The target is a 4Fe-4S ferredoxin-type domain-containing protein from Bacillota.

Target sequence: MTKINAKGFLFNVDRCIGCHSCVLACKNENKTAAAVSWRRVTDNGGEGRYLSISCNHCSSPECFRVCPEHAYIKRRDGIVLIDSNRCAGCQTCVGACPYKAPQFDHAANRTGKCNYCIDRQKAGLLPACVTACPTGALQVHDFNKYGEKGTVPTVEGFPDIRLTKPSIRFYPPKEKKRYWINN

Starting minibinder: DIEELREIFEKFRKGPDSEKVIKMLKEALESMKNPEIRERFENRVSMLKDPGYRKEFLELIRKN

In silico complex, binder last:
């Protein structure tokens, strides 16, 4: 097993402005219900600092481990998918995921989550969230192909990575401090 | 620069719903050196001219 799952995200906290463009693009692409967002932006220490978080296609996915219906699939390229036809709507995965990436759709009585926009990428396009990000804060990355040089495995405010080993890395934040003057 | 855009966007998020802030966002975009960032964000700013869309967008970015 020399090939490992390495497809994931690269995020630059210093470039994210919290505009939610990625959230809206994901909802439009995946036609999610109004109350369902597979990618979410959260406040990260206040005053213009944010994180954009979706499913991180983990090496040790808790959603896969806990699903009683075995609805989850971990592909060889590392992408974690959910088969909605097997989903019974129990929501066990929602509680198990540190990132709250699986989202329950009450109207469909099914859970969904980020699928790494695999169909867009088969057509030669980037994921909707990446394409919509105006500052380039959110990117896709193949870590087997391009490595981890110059990146860190986590940032302050990001959920604990040790349980699931998420397929995301970060540019090192330049500086974490509260010098910013309001208005 | 991204810091300038962040500052103006925070004023948009925190301030009253007004067309004046949209004008500030447009001016910030025009001053940006990176054409890729300018292009990607122009569509968003244009849509913010519609008061209904702008209200929903503000609700989203205000920690919804």
């Amino acid at each position: 097993m020399t090939k490992i799952n390495a497809k994931g995200f690269l995020f630059n906290v210093d470039r994210c402005i919290g505009c939610h463009s990625c959230v809206l693009a994901c909802k439009n692409e995946n036609k999610t219900a109004a109350a369902v967002s597979w990618r979410r932006v959260t406040d990260n220490g206040g005053e213009g600092r944010y994180l954009s978080i979706s499913c991180n296609h983990c090496s040790s996915p808790e959603c896969f481990r806990v699903c009683p219906e075995h609805a989850y699939i971990k592909r060889r390229d590392g992408i974690v998918l959910i088969d909605s036809n097997r989903c019974a709507g129990c929501q066990t995965c929602v509680g198990a995921c540190p990132y709250k990436a699986p989202q329950f759709d009450h109207a469909a009585n099914r859970t969904g989550k980020c699928n790494y926009c695999i169909d867009r990428q088969k057509a030669g396009l980037l994921p909707a969230c990446v394409t919509a990000c105006p500052t380039g804060a959110l990117q896709v990355h193949d870590f087997n192909k391009y490595g981890e040089k110059g990146t860190v495995p986590t940032v302050e405010g990001f959920p604990d990575i040790r349980l699931t080993k998420p397929s995301i890395r970060f540019y090192p934040p330049k500086e974490k401090k509260r010098y910013w003057i309001n208005n | 620069d991204i810091e300038e855009l962040r500052e103006i966007f925070e004023k948009f998020r925190k301030g009253p719903d007004s067309e004046k802030v949209i004008k500030m966002l447009k001016e910030a975009l025009e001053s940006m050196k990176n054409p890729e960032i300018r292009e990607r964000f122009e569509n968003r700013v244009s849509m913010l001219k519609d008061p209904g869309y702008r209200k929903e967008f503000l609700e989203l970015i205000r920690k919804n």

All structures and binding effects here are computed predictions, not lab measurements.

## Variant 1: Arg6→Met + Arg13→Ala

The starting design is our first template, meaning the best design so far. In its first helix, Arg6 hydrogen-bonds to the backbone of target Asp14, Cys16 and Gly48, and Arg13 to target Tyr50 and the Ile17 backbone. This variant is predicted to lose a lot of affinity. It has no reliable docking position, probably because neither new side chain can donate those bonds.

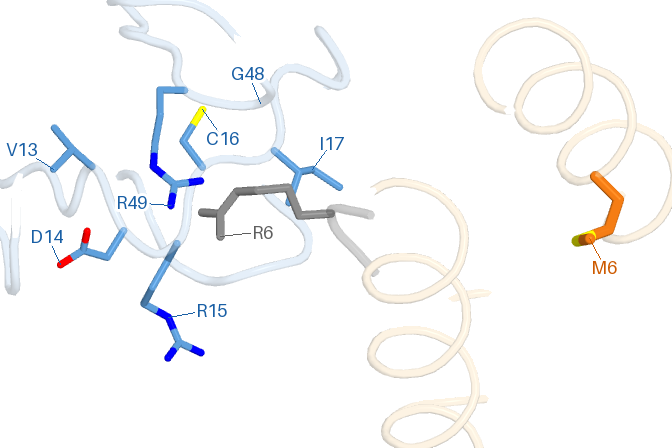
Arg6→Met overlaid on the template's pose near target Asp14, Cys16 and Gly48, with the old side chain gray, the new one orange and target residues blue. Throughout, dashed lines are the polar contacts of just the one model drawn; the description keeps to bonds found in a majority of the models.

## Variant 2: Glu7→Lys + Glu10→Ile

Binder Glu7 has no lasting contact, while Glu10 hydrogen-bonds to target Tyr50. Predicted affinity comes out behind the template's, and the placement is uncertain. Isoleucine cannot make that bond, but the charge reversal at position 7 could also matter.

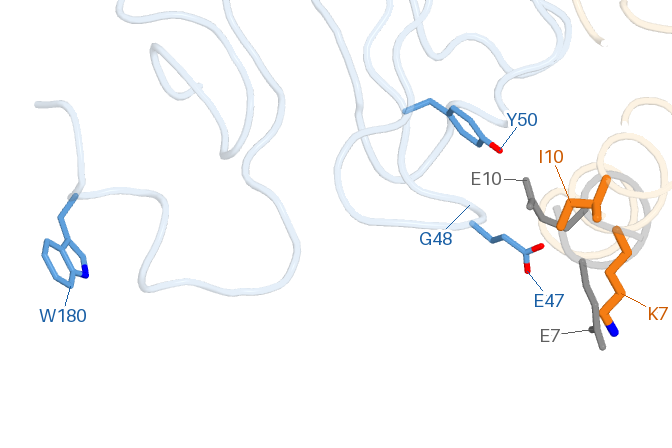
Glu7→Lys + Glu10→Ile near target Glu47, Gly48 and Tyr50.

## Variant 3: Phe9→Leu + Arg13→Gln

Consider replacing Phe9, which rests on target Ile17 and Cys19, together with the hydrogen-bonding Arg13. The pair sharply worsens modelled binding and leaves no dependable pose. Glutamine may lack arginine's reach, though leucine's share of the loss is unknown.

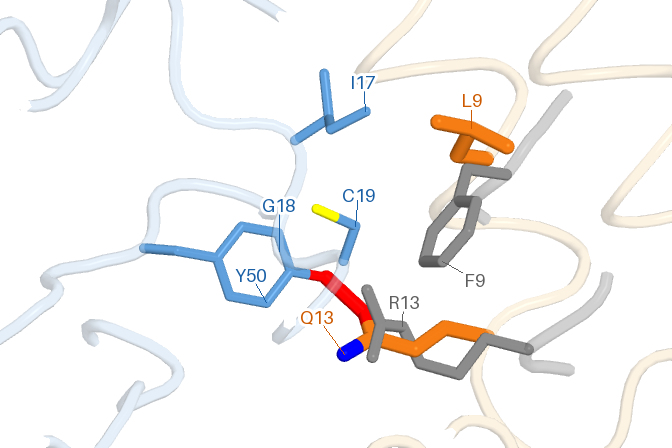
Phe9→Leu + Arg13→Gln near target Ile17, Cys19 and Tyr50.

## Variant 4: Phe9→Pro + Glu10→Ser

These mutations replace the side chains touching target Ile17, Cys19 and Tyr50. They leave a much weaker predicted binder, again without a convincing pose. A mid-helix proline probably distorts helix 1, and serine may be too short to reach the tyrosine.

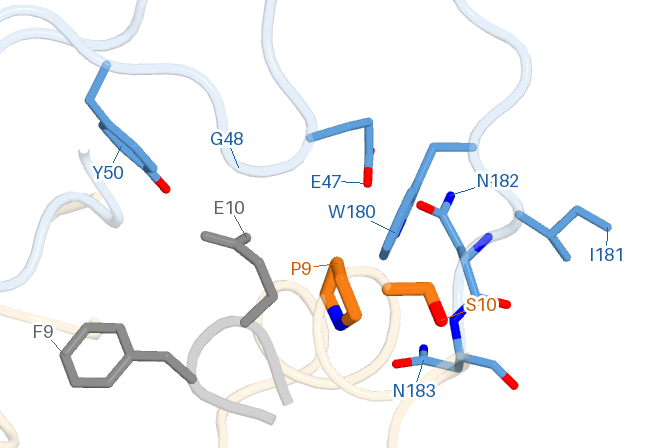
Phe9→Pro + Glu10→Ser overlaid on the template's pose near target Gly48, Tyr50 and Trp180.

## Variant 5: Leu29→Ala + Leu60→Ile

Binder Leu29 sits in helix 2, off the interface. Leu60, in helix 4, lies against target His20 and Leu24, and its backbone hydrogen-bonds to that histidine. The expected effect is to weaken binding. The docking is unresolved; alanine might loosen the binder's core, or β-branched isoleucine might fit poorly.

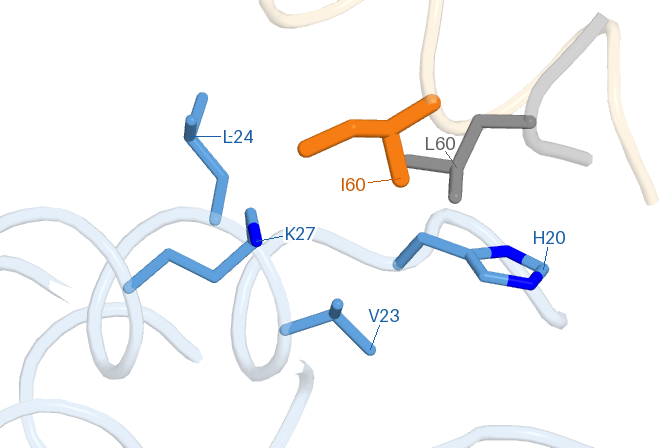
Leu60→Ile near target His20, Val23 and Leu24.

## Variant 6: Glu3→Asp + Phe57→Met

Binder Glu3 makes no steady contact, and Phe57 covers target Cys19 and Leu24. The variant is predicted to be affinity-enhancing and becomes the template.

Met57 keeps both contacts, Asp3 adds none, and binder Arg44 now reaches target Pro134. Flexible methionine may settle onto this patch better than a rigid ring, but the two mutations are not separated.

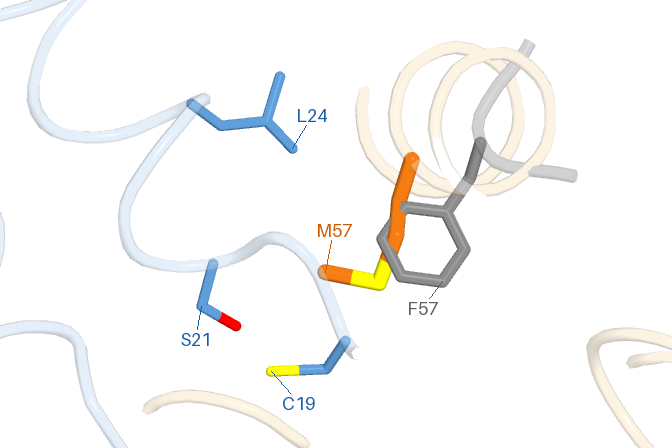
Phe57→Met near target Cys19, Ser21 and Leu24.

## Variant 7: Glu39→Ala + Arg44→Leu

In helix 3, Glu39 is clear of the target, while Arg44 now leans on target Ala132 and Pro134. This variant is expected to gain affinity, so both mutations carry forward.

Leu44 retains only Pro134, Ala39 touches nothing, and binder Asn64 loses a hydrogen bond to target His20. The contacts do not explain the gain. Possibly leucine suits a nonpolar surface better than a charge does, or alanine steadies the helix.

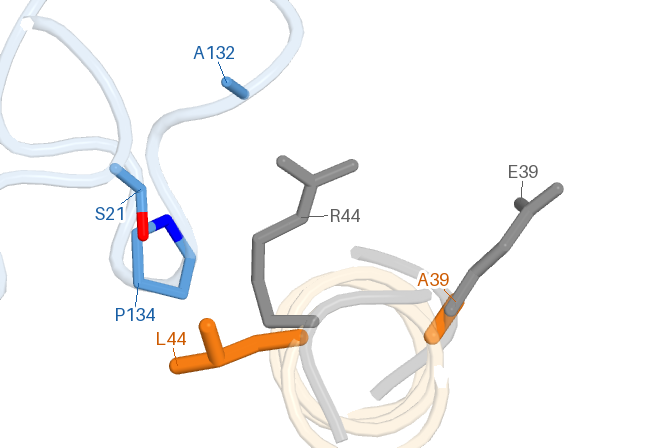
Glu39→Ala + Arg44→Leu near target Ala132 and Pro134.

## Variant 8: Phe9→Ile + Ile61→Val

Binder Phe9 contacts target Ile17 and Cys19, and Ile61 contacts Cys19 and His20. Computed affinity comes out far behind the template's. Both smaller side chains keep the same partners, so any packing defect is subtle, and this pair alone cannot tell us which is responsible.

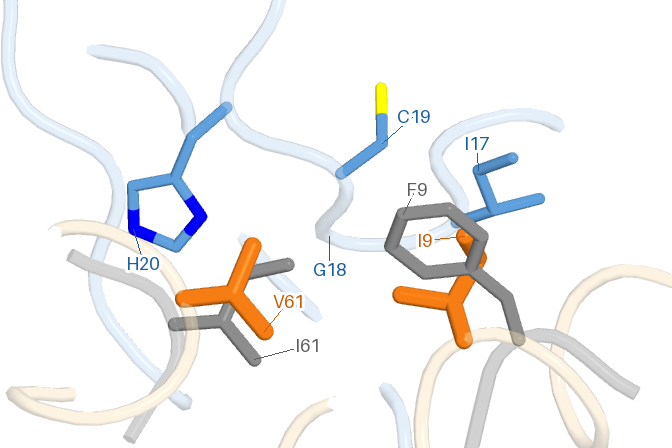
Phe9→Ile + Ile61→Val near target Ile17, Cys19 and His20.

## Variant 9: Met57→Trp + Ile61→Val

Consider the same valine alongside a replacement for Met57, which spans target Cys19, Ser21 and Leu24. This worsens predicted binding.

Trp57 hydrogen-bonds to the target's Cys19 backbone and touches His20, while Val61 keeps only His20. Binder Met47 and Tyr53 pick up target Leu24 and Asn28 respectively, but Leu44 loses Pro134 and Leu60 loses Leu24. The bulky ring may be pushing its neighbors out of place.

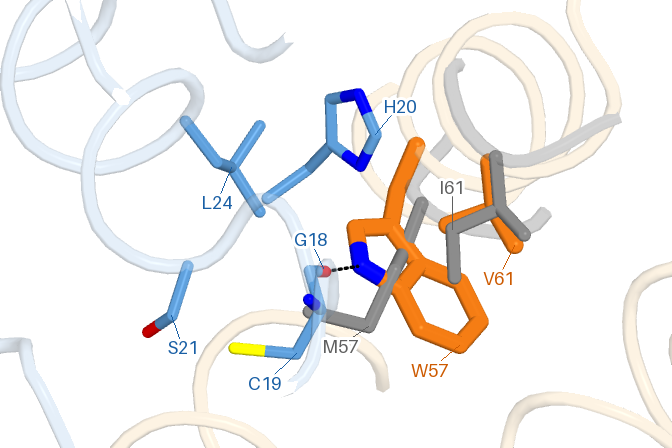
Met57→Trp + Ile61→Val near target Cys19, His20 and Leu24.

## Variant 10: Glu10→Gln + Phe41→Tyr

Binder Glu10 bonds to target Tyr50 and touches Trp180, while Phe41 only grazes Pro134. The mutations leave a roughly equal predicted binder, and the template stays.

Gln10 just brushes target Gly48 and Tyr50, Tyr41 remains marginal, and binder Arg6 regains a bond to the target's Cys16 backbone. The Glu10 hydrogen bond therefore looks dispensable.

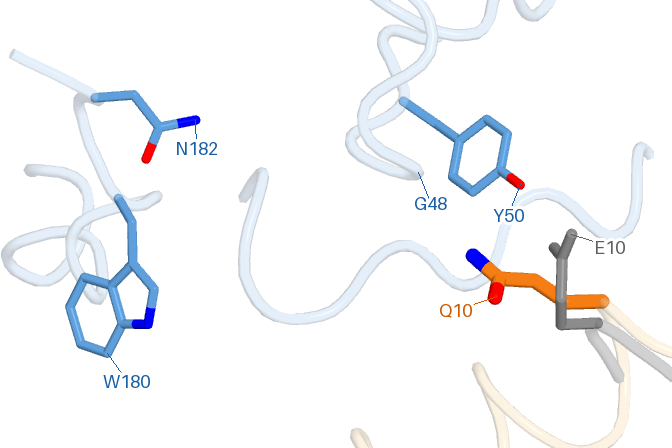
Glu10→Gln near target Gly48, Tyr50 and Trp180.

## Variant 11: Phe9→Ile + Met47→Leu

Phe9 still sits on target Ile17 and Cys19, and binder Met47 has no regular partner. The modelled effect is to strengthen binding, making this the new template.

Ile9 holds both contacts, and Leu47 makes none. Binder Glu10 lets go of target Tyr50, but Arg6 gains backbone bonds to target Val13, Cys16 and Gly48, suggesting that helix 1 seats better. Since Ile9 works here, suspicion for variant 8 shifts to Val61.

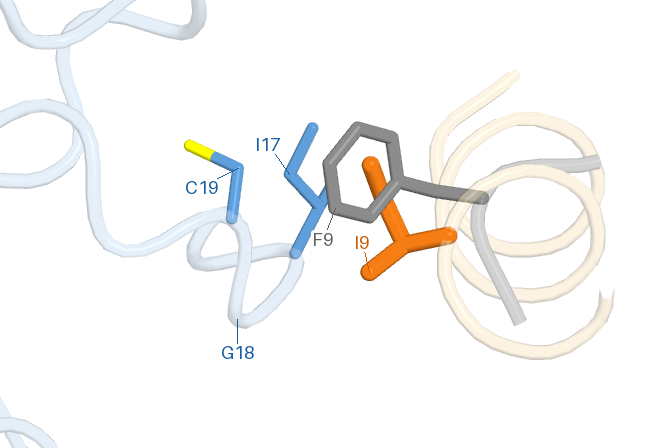
Phe9→Ile near target Ile17, Gly18 and Cys19.

## Variant 12: Phe41→Leu + Tyr53→Met

In this template, Phe41 bridges target Ile17, Pro134 and Thr135, and Tyr53 touches Leu24. The variant is predicted to be strongly affinity-lowering.

Met53 keeps target Leu24 and adds Asn28, but Leu41 drops out of the interface. Binder Leu5 loses target Ile17, and Arg6 loses its Val13 and Cys16 bonds. New contacts from binder Arg13, Arg40 and Asn43 apparently cannot compensate, which hints that position 41 needs a ring's reach.

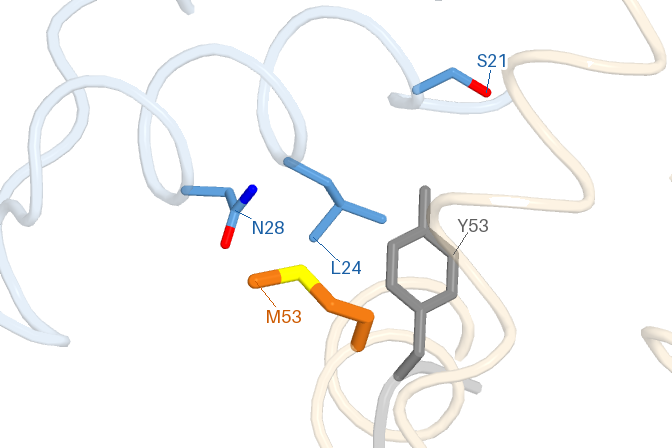
Tyr53→Met near target Ser21, Leu24 and Asn28.

## Variant 13: Pro51→Glu + Ile61→Val

Binder Pro51 lies off the interface in helix 4, and Ile61 rests on target Cys19 and His20. This variant is expected to lose much of its affinity.

Val61 keeps both partners, Glu51 has none, and binder Glu10 recovers target Tyr50. However, Phe41 slips off target Ile17 and Thr135, and Met57 off Ser21. All three Val61 variants fall behind, so the missing methyl may matter, though it is never tested alone.

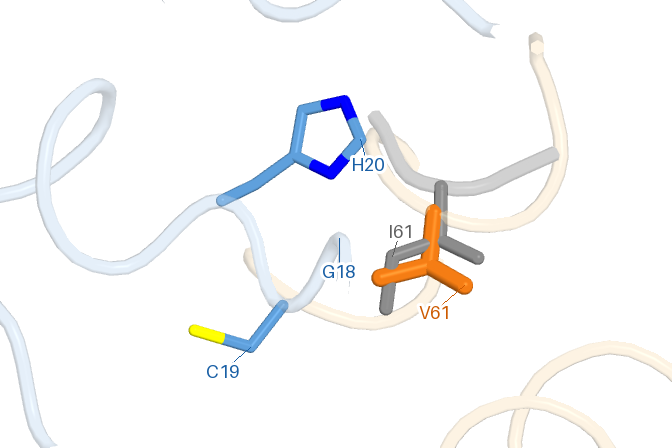
Ile61→Val near target Gly18, Cys19 and His20.

## Variant 14: Leu60→Ser + Asn64→Trp

Binder Leu60 fits against target His20, Val23 and Leu24, while the terminal Asn64 skims Asp43. Predicted affinity comes out far behind.

The binder shifts, with Ser60 hydrogen-bonding to target His20 and Trp64 reaching target Thr42, Ile53, Tyr99 and Lys100. Meanwhile binder Ile37, Arg40 and Met57 lose their contacts with Thr135, Thr131 and Ser21 respectively. Serine likely gives up a hydrophobic anchor, and tryptophan may pull the binder out of register.

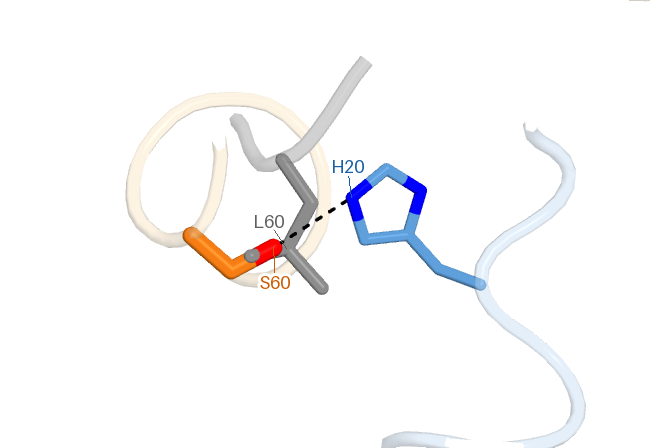
Leu60→Ser beside target His20, with the old binder overlaid on the new pose.

## Variant 15: Ile2→Met + Pro51→Glu

Consider changing Ile2, which touches target Arg15 and Thr135, along with the noncontacting Pro51. This worsens computed binding.

Met2 keeps both partners and Glu51 has none, but binder Arg6 loses its bond to target Val13. Both Glu51 variants fare poorly, so proline may help shape helix 4, although the contacts cannot establish that.

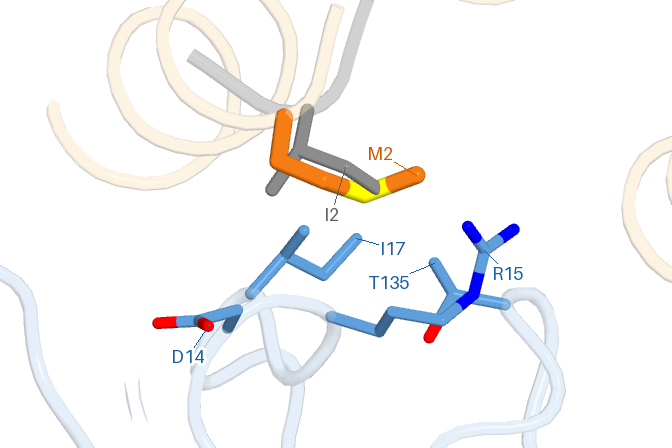
Ile2→Met near target Arg15 and Thr135.

## What the target wants

The best design is variant 11, carrying Glu3→Asp + Phe9→Ile + Glu39→Ala + Arg44→Leu + Met47→Leu + Phe57→Met. It is predicted to bind far better than the start, with a confidently modelled interface.

Final sequence: DIDELREIIEKFRKGPDSEKVIKMLKEALESMKNPEIRARFENLVSLLKDPGYRKEMLELIRKN

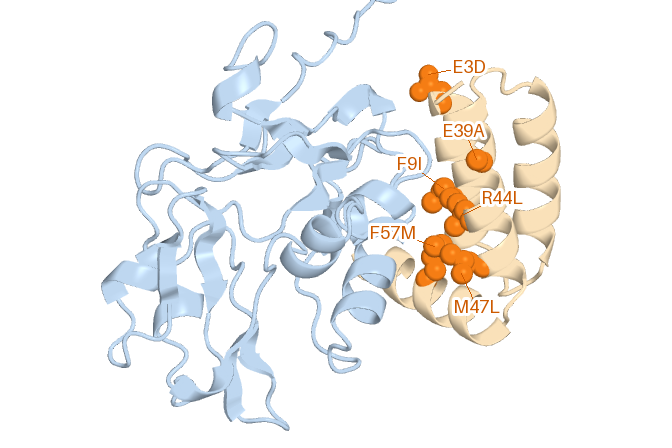
The final complex, with the target pale blue, the binder pale orange and the mutated side chains as orange spheres.

The predictions favor hydrophobic packing flanked by arginines that bond to the target's backbone. Binder Arg6 engages target Val13, Asp14, Cys16 and Gly48, while Arg40 engages Val130, Thr131 and Cys133. Arg13 is also worth keeping, although it is not a steady contact in the final model.

Binder Leu5, Ile9 and an aromatic at 41 cover target Ile17. That ring joins binder Ile2, Ile37 and Leu44 around target Pro134 and Thr135. In helix 4, medium-sized nonpolar side chains (Met57, Leu60 and Ile61) suit target Cys19, His20 and Leu24, with binder Tyr53 and Glu56 also touching Leu24.

Because every mutation comes paired, individual preferences remain inferences. With that caveat, the predictions argue against removing the helix 1 arginines, putting proline in that helix, replacing Pro51, shrinking positions 41, 60 or 61, and adding tryptophan at 57 or 64.